# Side-chain changes in a nanobody against an ATP synthase delta/epsilon domain

The target was a bacterial protein containing the N-terminal domain of the ATP synthase F1 delta/epsilon subunit.

Target sequence: MKKFKFELVGIEKNYLEEEIEALICETDLGEISILANHHPLITVVKKGEIKIKKNGEIQKILLPFDSILEVKENKARILTMFPI

Starting nanobody, numbered sequentially: DVQLVESGGGLVQPGGSLRLSCAASGRPVSDLIMGWFRQAPGKEREFVVAIFPDGDTLDAVSLEGRFTISRDNAKNTVYLQINSLRPEDTAVYYCASSFFLIIDKRGVRPLDPYWGQGTLVTVSS

Computed backbone of the complex, before any changes:
């Protein structure tokens, strides 16, 4: 299974850095799936459940706020936006 | 650098109710996912219930809705209301804070959390 780097970035640090096989998340235009070597993308992902596929297993991560997904150079980064 | 202090544990009879408190400092509880976990003797710590910044909650289905989380932002405190207590609810109850929760085959757990010291709830058998 081809893999890419996944980062989960919060207010203070990177909370997760892992190699994963897939990222599934919800956007305003519906669900999207990111696989290895995905074309560059920047979008808002909705708060709540995202899924990562790691070593053939699904892990769900619950985001507390809407976040920004940035995909480039075989890396996906979710940056959590904190309201003021 | 969040600090959490639980209180309200004690000895109760089956069928009773108890309210636990978790006073937080260092960061507003409304900025975090706040949760309650418990650890019975000889068992692993397990998820009970959580509250999200927007007020939505997530509870463990196996606990049949007997556990309710609430939050008082002015006091920077979260609460756990435990109803219809059973002997199997005997455990140390922990308050936790984190920015993210993870759900996988091992259950619900906080990512890189801060924990309180725990408060013991004993239900007489």
């Amino acid at each position: 299974m081809k893999k890419f780097k996944f980062e989960l970035v919060g207010i203070e640090k990177n909370y997760l850095e892992e190699e994963i096989e897939a990222l599934i998340c919800e956007t305003d235009l519906g669900e999207i799936s990111i696989l290895a070597n995905h074309h560059p993308l920047i979008t808002v992902v909705k708060k709540g459940e995202i899924k990562i596929k790691k070593n053939g297993e699904i892990q769900k991560i619950l985001l507390p706020f809407d976040s920004i997904l940035e995909v480039k150079e075989n890396k996906a980064r979710i940056l959590t936006m904190f309201p003021i | 650098d969040v600090q959490l202090v639980e209180s309200g544990g004690g000895l109760v009879q089956p069928g009773g109710s108890l309210r636990l408190s978790c006073a937080a400092s260092g960061r507003p509880v409304s900025d975090l996912i706040m949760g309650w976990f418990r650890q019975a003797p000889g068992k692993e710590r397990e998820f009970v219930v959580a509250i999200f910044p927007d007020g939505d909650t997530l509870d463990a289905v196996s606990l049949e809705g007997r556990f309710t989380i609430s939050r008082d932002n002015a006091k920077n405190t979260v609460y756990l209301q435990i109803n219809s207590l059973r002997p199997e609810d005997t455990a140390v109850y922990y308050c936790a804070s984190s920015f993210f929760l993870i759900i996988d085959k091992r259950g619900v757990r906080p990512l890189d959390p801060y924990w309180g010291q725990g408060t013991l709830v004993t239900v007489s058998s």

All structures and binding outcomes described here were computed, and none was measured in an assay.

## The loops around target L62

The first design, R27A+L101Y, was in a word neutral for predicted binding. Alanine in CDR1 gave up the salt bridge from R27 to target E12. In CDR3, tyrosine kept both the backbone hydrogen bond and the side-chain contact that L101 had made with target L62. The salt bridge seemed dispensable, although new packing by binder I33 and F99 may have offset its loss. The starting sequence remained the parent.

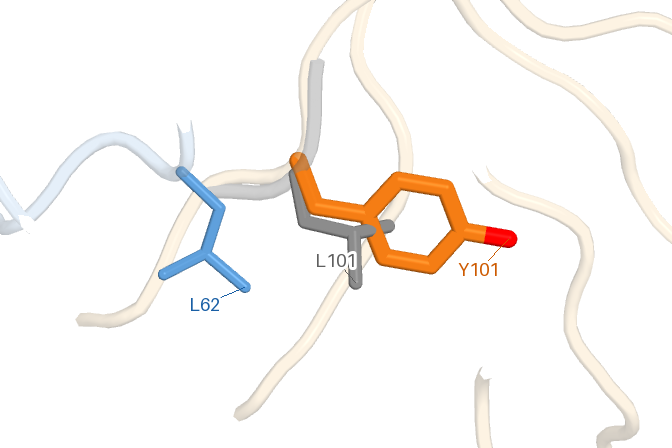
L101Y beside target L62, with the old side chain in gray, the new one in orange and target residues in blue. Each close-up shows one of several predicted models, with close polar atoms joined by dashes; some don't hold up in repeat predictions, and the text doesn't count them.

With L58K, predicted affinity increased, and this design became the parent. Lysine at this CDR2 position only grazed target L62, as leucine had, so the local contacts did not explain the gain. Elsewhere, binder R27 reached target I11 and binder F99 reached target P64 and F65, suggesting an indirect effect on how the loops sat.

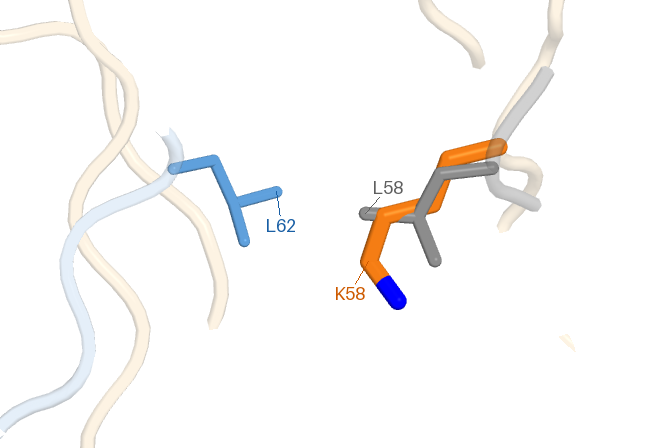
L58K beside target L62.

## The hydrophobic patch at target L8, Y15 and P64

In the model, F52Y+F100W left the nanobody far worse at binding, and it was discarded. Tyrosine in CDR2 lay against target L62 just as phenylalanine had. In CDR3, F100 had nestled among target L8, G10, Y15, I61, L63, P64 and T80, and tryptophan lost G10 and T80. Neighbouring loop contacts also disappeared. The larger ring may have fitted this patch poorly, but the two changes were not separated.

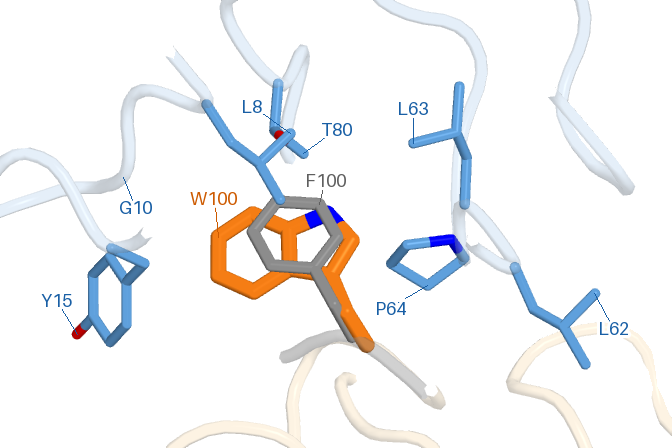
F100W among target L8, G10, Y15, L62, L63, P64 and T80.

Predicted binding held with D31N+K58L, so the parent stayed. In CDR1, D31 had rested on target F82, whereas asparagine only brushed F65, F82 and P83. Restoring leucine at 58 kept a marginal contact with target L62, while binder F99 lost target G10, P64 and F65. That this reversal carried no clear cost cast some doubt on the benefit of lysine, unless asparagine compensated.

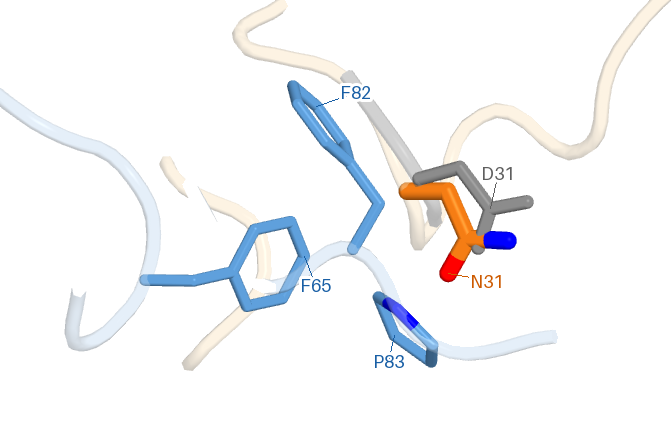
D31N near target F65, F82 and P83.

Given K58N+F99I, the target was predicted to find the nanobody a looser partner, and neither change was kept. Asparagine at 58 made no lasting contact. F99 had spread across target G10, I11, Y15, P64, F65 and T80, but isoleucine retained only Y15 and P64. A branched side chain may have covered this surface less well than a flat ring, though losing K58 could also have contributed.

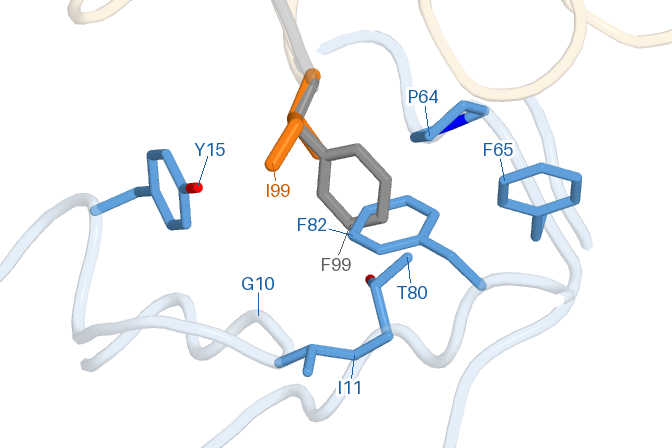
F99I beside target G10, I11, Y15, P64, F65, T80 and F82.

## CDR3 along target Q59 to L62

The computed verdict on D104H+R109H was, in short, far worse, and the parent was retained. Binder D104 had lain against target Q59 and hydrogen-bonded to it, whereas histidine scarcely reached it. The faint contact between binder R109 and the same glutamine also vanished. A carboxylate is a good acceptor for a glutamine amide, so its removal was the likelier cause, although both changes altered the loop's charge.

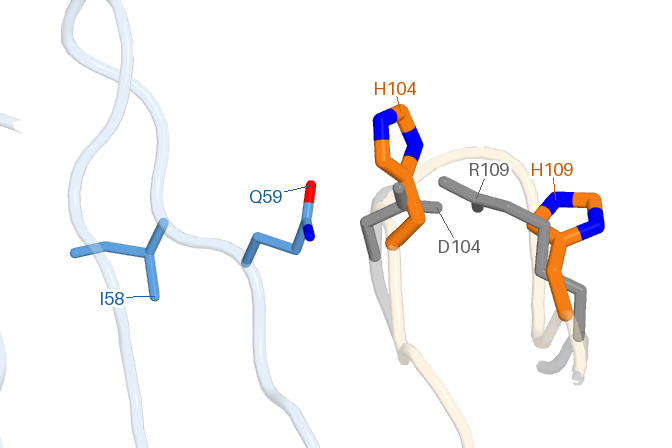
D104H+R109H near target I58 and Q59.

With R27I+L101Y, expected affinity stayed put, as did the parent. Isoleucine lost the contacts that R27 had made in this parent with target I11 and F82, while Y101 again preserved the backbone bond and packing at target L62. Binder D56 gained a salt bridge to target K47, and a few contacts elsewhere lapsed. Position 101 appeared to accept a ring, as befits a residue that hydrogen-bonds through its main chain.

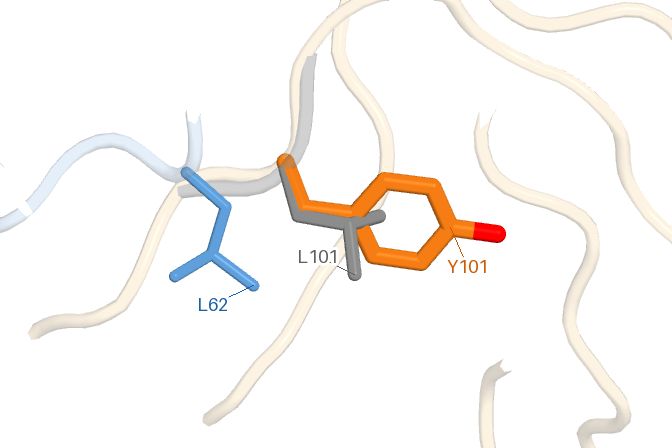
L101Y against target L62.

## Target Y15 and its neighbours

In the model, D31S+F99D+I103E made the nanobody a better binder, and all three changes passed into the new parent. Serine at 31 left target F82 and only skimmed F65. Aspartate at 99 exchanged the ring's broad coverage for a hydrogen bond to target Y15, with packing on Y15 and F82. Glutamate at 103 kept the backbone bond to target K60, but lost isoleucine's contact with L62 and lay near the like-charged target E49.

Meanwhile, binder K58 settled onto target L62 and binder F100 reached target F82. The new bond to Y15, which isoleucine at 99 could not have offered, was a plausible source of the gain, but no change was tested alone.

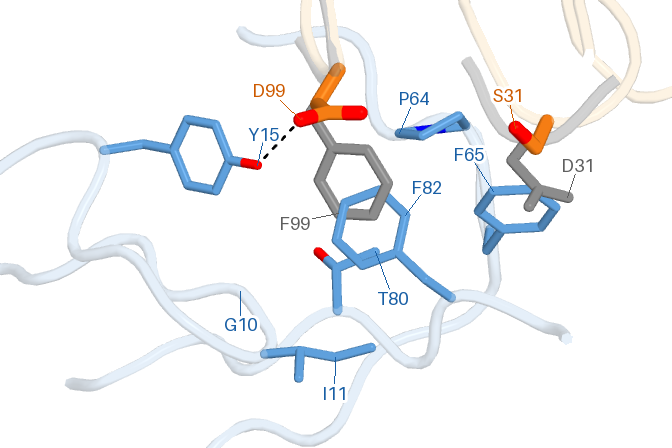
F99D+D31S near target G10, I11, Y15, P64, F65, T80 and F82.

Predicted binding worsened with D99Y+F100W+L101I, which was set aside. Tyrosine at 99 lay on target I11, Y15 and F82 but lost the hydrogen bond to Y15. Tryptophan kept all of F100's partners, added target V9 and G10, and hydrogen-bonded to T80. Isoleucine at 101 behaved like leucine at target L62. More contact therefore did not mean a better prediction, perhaps because of the missing bond at 99 or strain around the larger ring.

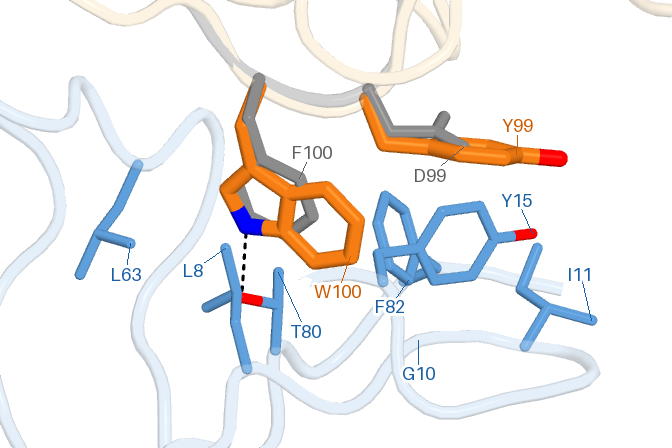
F100W+D99Y among target L8, G10, I11, Y15, L63, T80 and F82.

With F100K engineered in, the nanobody was predicted to be a much looser partner, and phenylalanine was retained. Lysine still touched target L8, L63 and T80, but lost Y15, I61, P64 and F82. This single change showed how much depended on position 100. A thin, charged side chain presumably left the patch underfilled and was costly to remove from water.

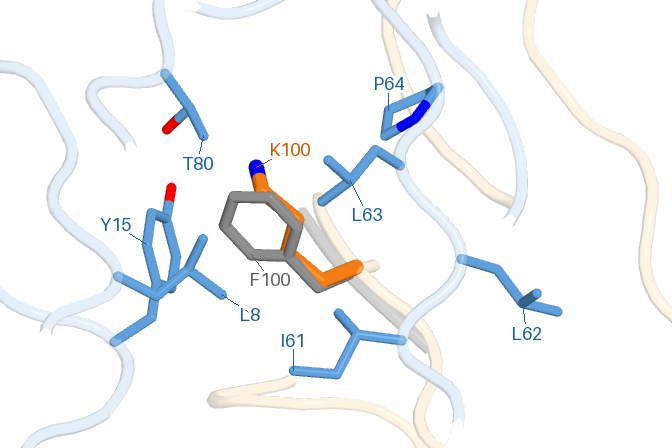
F100K among target L8, Y15, I61, L62, L63, P64 and T80.

In a word, the prediction for S98A+D112G was better, and this design became the parent. Neither serine nor alanine at CDR3 position 98 held a steady contact with the target. Glycine at 112 surrendered the salt bridge to target K13 and only brushed K13 and Y15, while binder I102 gained target L16. The changed residues' own contacts did not explain the improvement, which may have reflected a more favorable loop shape.

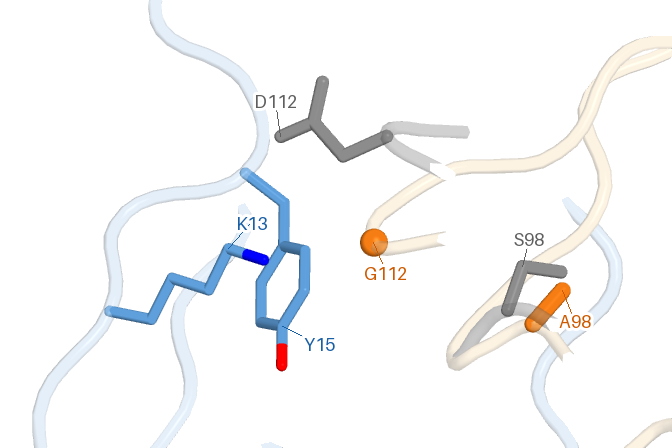
D112G+S98A near target K13 and Y15.

## The surface around target L62 and P64

With I33F+R106F, predicted affinity stayed about level, and the parent was unchanged. Phenylalanine at CDR1 position 33 extended isoleucine's contact with target P64 to include L62 and L63. In CDR3, R106 had only grazed target E57, and its replacement made no stable contact. There was apparently room for a ring at 33, but the pair brought no net benefit.

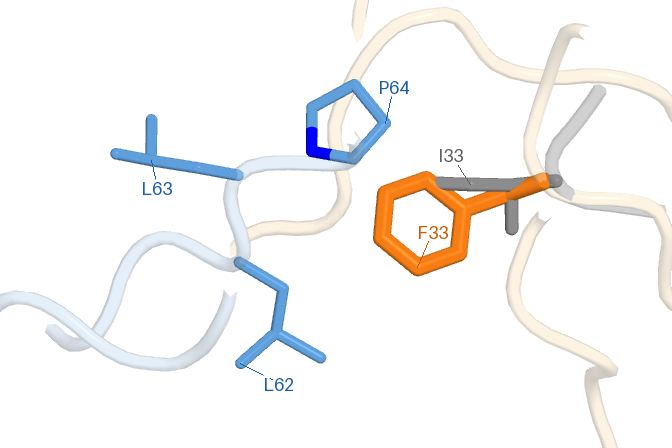
I33F beside target L62, L63 and P64.

P53M+L101E+G112R left the modelled nanobody far worse at binding, and it was dropped. No reliable bound arrangement emerged, so only the parent's contacts could be interpreted. There, P53 in CDR2 had rested on target P64 and F65, L101 had paired with target L62, and G112 had sat near target K13. Losing proline's rigidity, placing an acid against leucine or bringing arginine near lysine could each have been unfavorable.

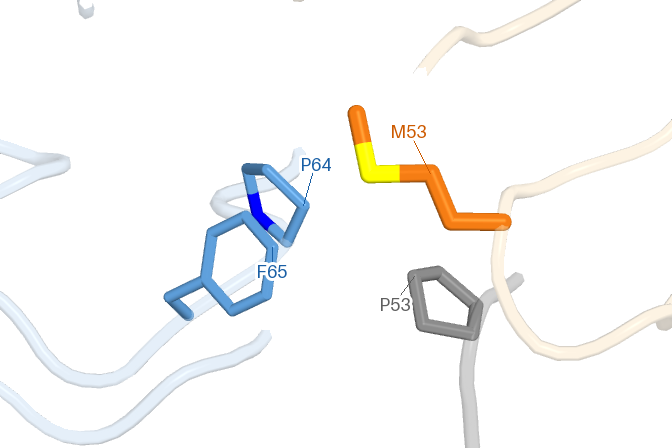
P53M near target P64 and F65.

## CDR3 beside target L16 and E57 to L62

Computed binding held with K105S, and the parent kept its lysine. Serine lost the salt bridge to target E57 and formed nothing in its place. That ion pair evidently contributed little, as is common where water competes for charged groups.

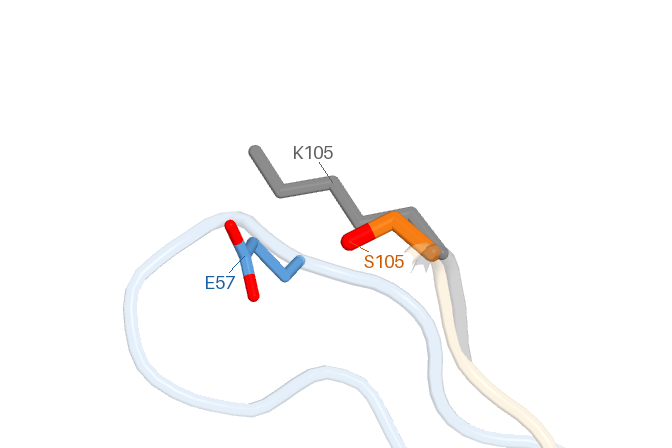
K105S near target E57.

With I102G introduced, the nanobody was expected to be a far looser partner, and the change was rejected. The model could no longer place it with confidence. I102 had packed against target L16 and Q59, between the two binder residues that hydrogen-bonded to the target's backbone. Glycine probably both removed that packing and made the paired strand too flexible.

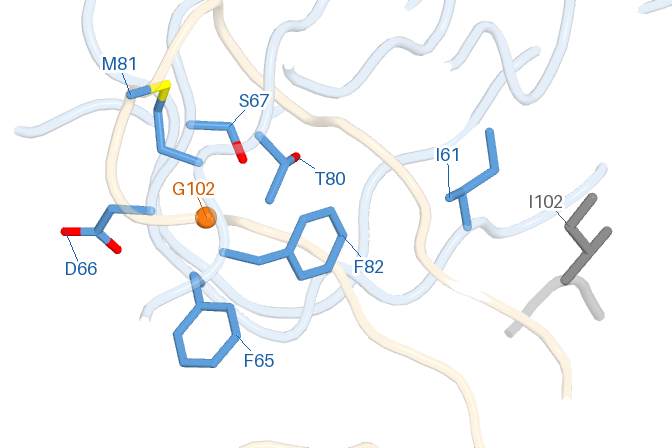
I102G laid onto the parent's pose, with target I61, F65, D66, S67, T80, M81 and F82 drawn.

The prediction for L101E+E103Y+D104R was, put briefly, far worse, and the parent stood. Again the bound arrangement was uncertain. In the parent, L101 and E103 had made backbone bonds to target L62 and K60, and D104 had bonded to target Q59. Both L101E and the loss of D104 had appeared in earlier designs that fared badly, which made them suspects without establishing either as the cause.

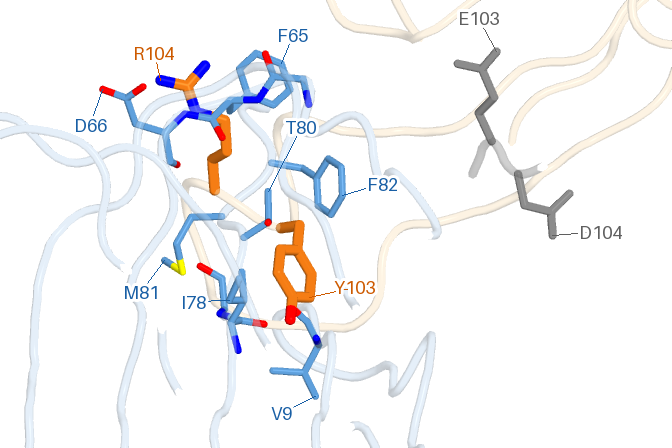
E103Y+D104R laid onto the parent's pose, with target V9, P64, F65, D66, I78, L79, T80, M81 and F82 drawn.

## What the target wanted from a binder

The best design carried D31S+L58K+S98A+F99D+I103E+D112G. It was predicted to bind far better than the starting nanobody, with a confidently modelled interface.

Final sequence: DVQLVESGGGLVQPGGSLRLSCAASGRPVSSLIMGWFRQAPGKEREFVVAIFPDGDTKDAVSLEGRFTISRDNAKNTVYLQINSLRPEDTAVYYCASADFLIEDKRGVRPLGPYWGQGTLVTVSS

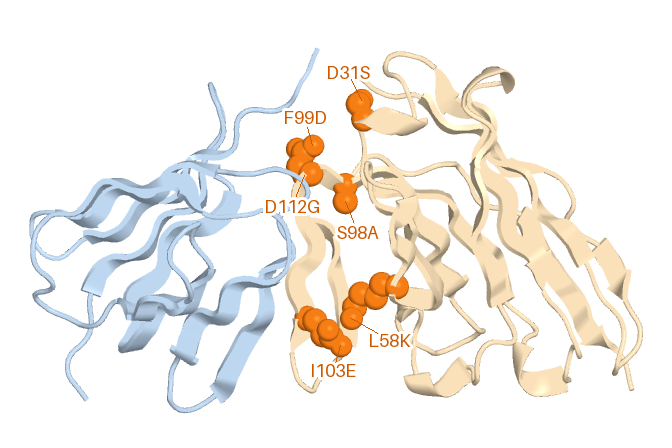
The final complex, with the target in pale blue, the nanobody in pale orange and side chains that differ from the start as orange spheres.

The predictions favored an interface carried by CDR3, with phenylalanine at 100 filling the patch formed by target L8, Y15, I61, L63, P64, T80 and F82. Beside it, binder residues 101 and 103 paired with the backbone of target L62 and K60. This strand did best with a hydrophobic or aromatic residue at 101 and isoleucine at 102. On either side, the predictions favored aspartates at 99 and 104, hydrogen-bonded to target Y15 and Q59, although neither was tested in isolation.

Support came from binder I33, F52, P53 and K58 around target L62, P64 and F65, from binder D54 at target K47, and from binder L111 on target Y15 and L16. Small residues at 98 and 112 were favored as a pair, and the salt bridges to target E12, K13 and E57 appeared expendable. The clearest things to avoid were lysine at 100 and glycine at 102. Tryptophan at 100, glutamate at 101 and replacement of D104 were also disfavored, though only ever in combination with other changes.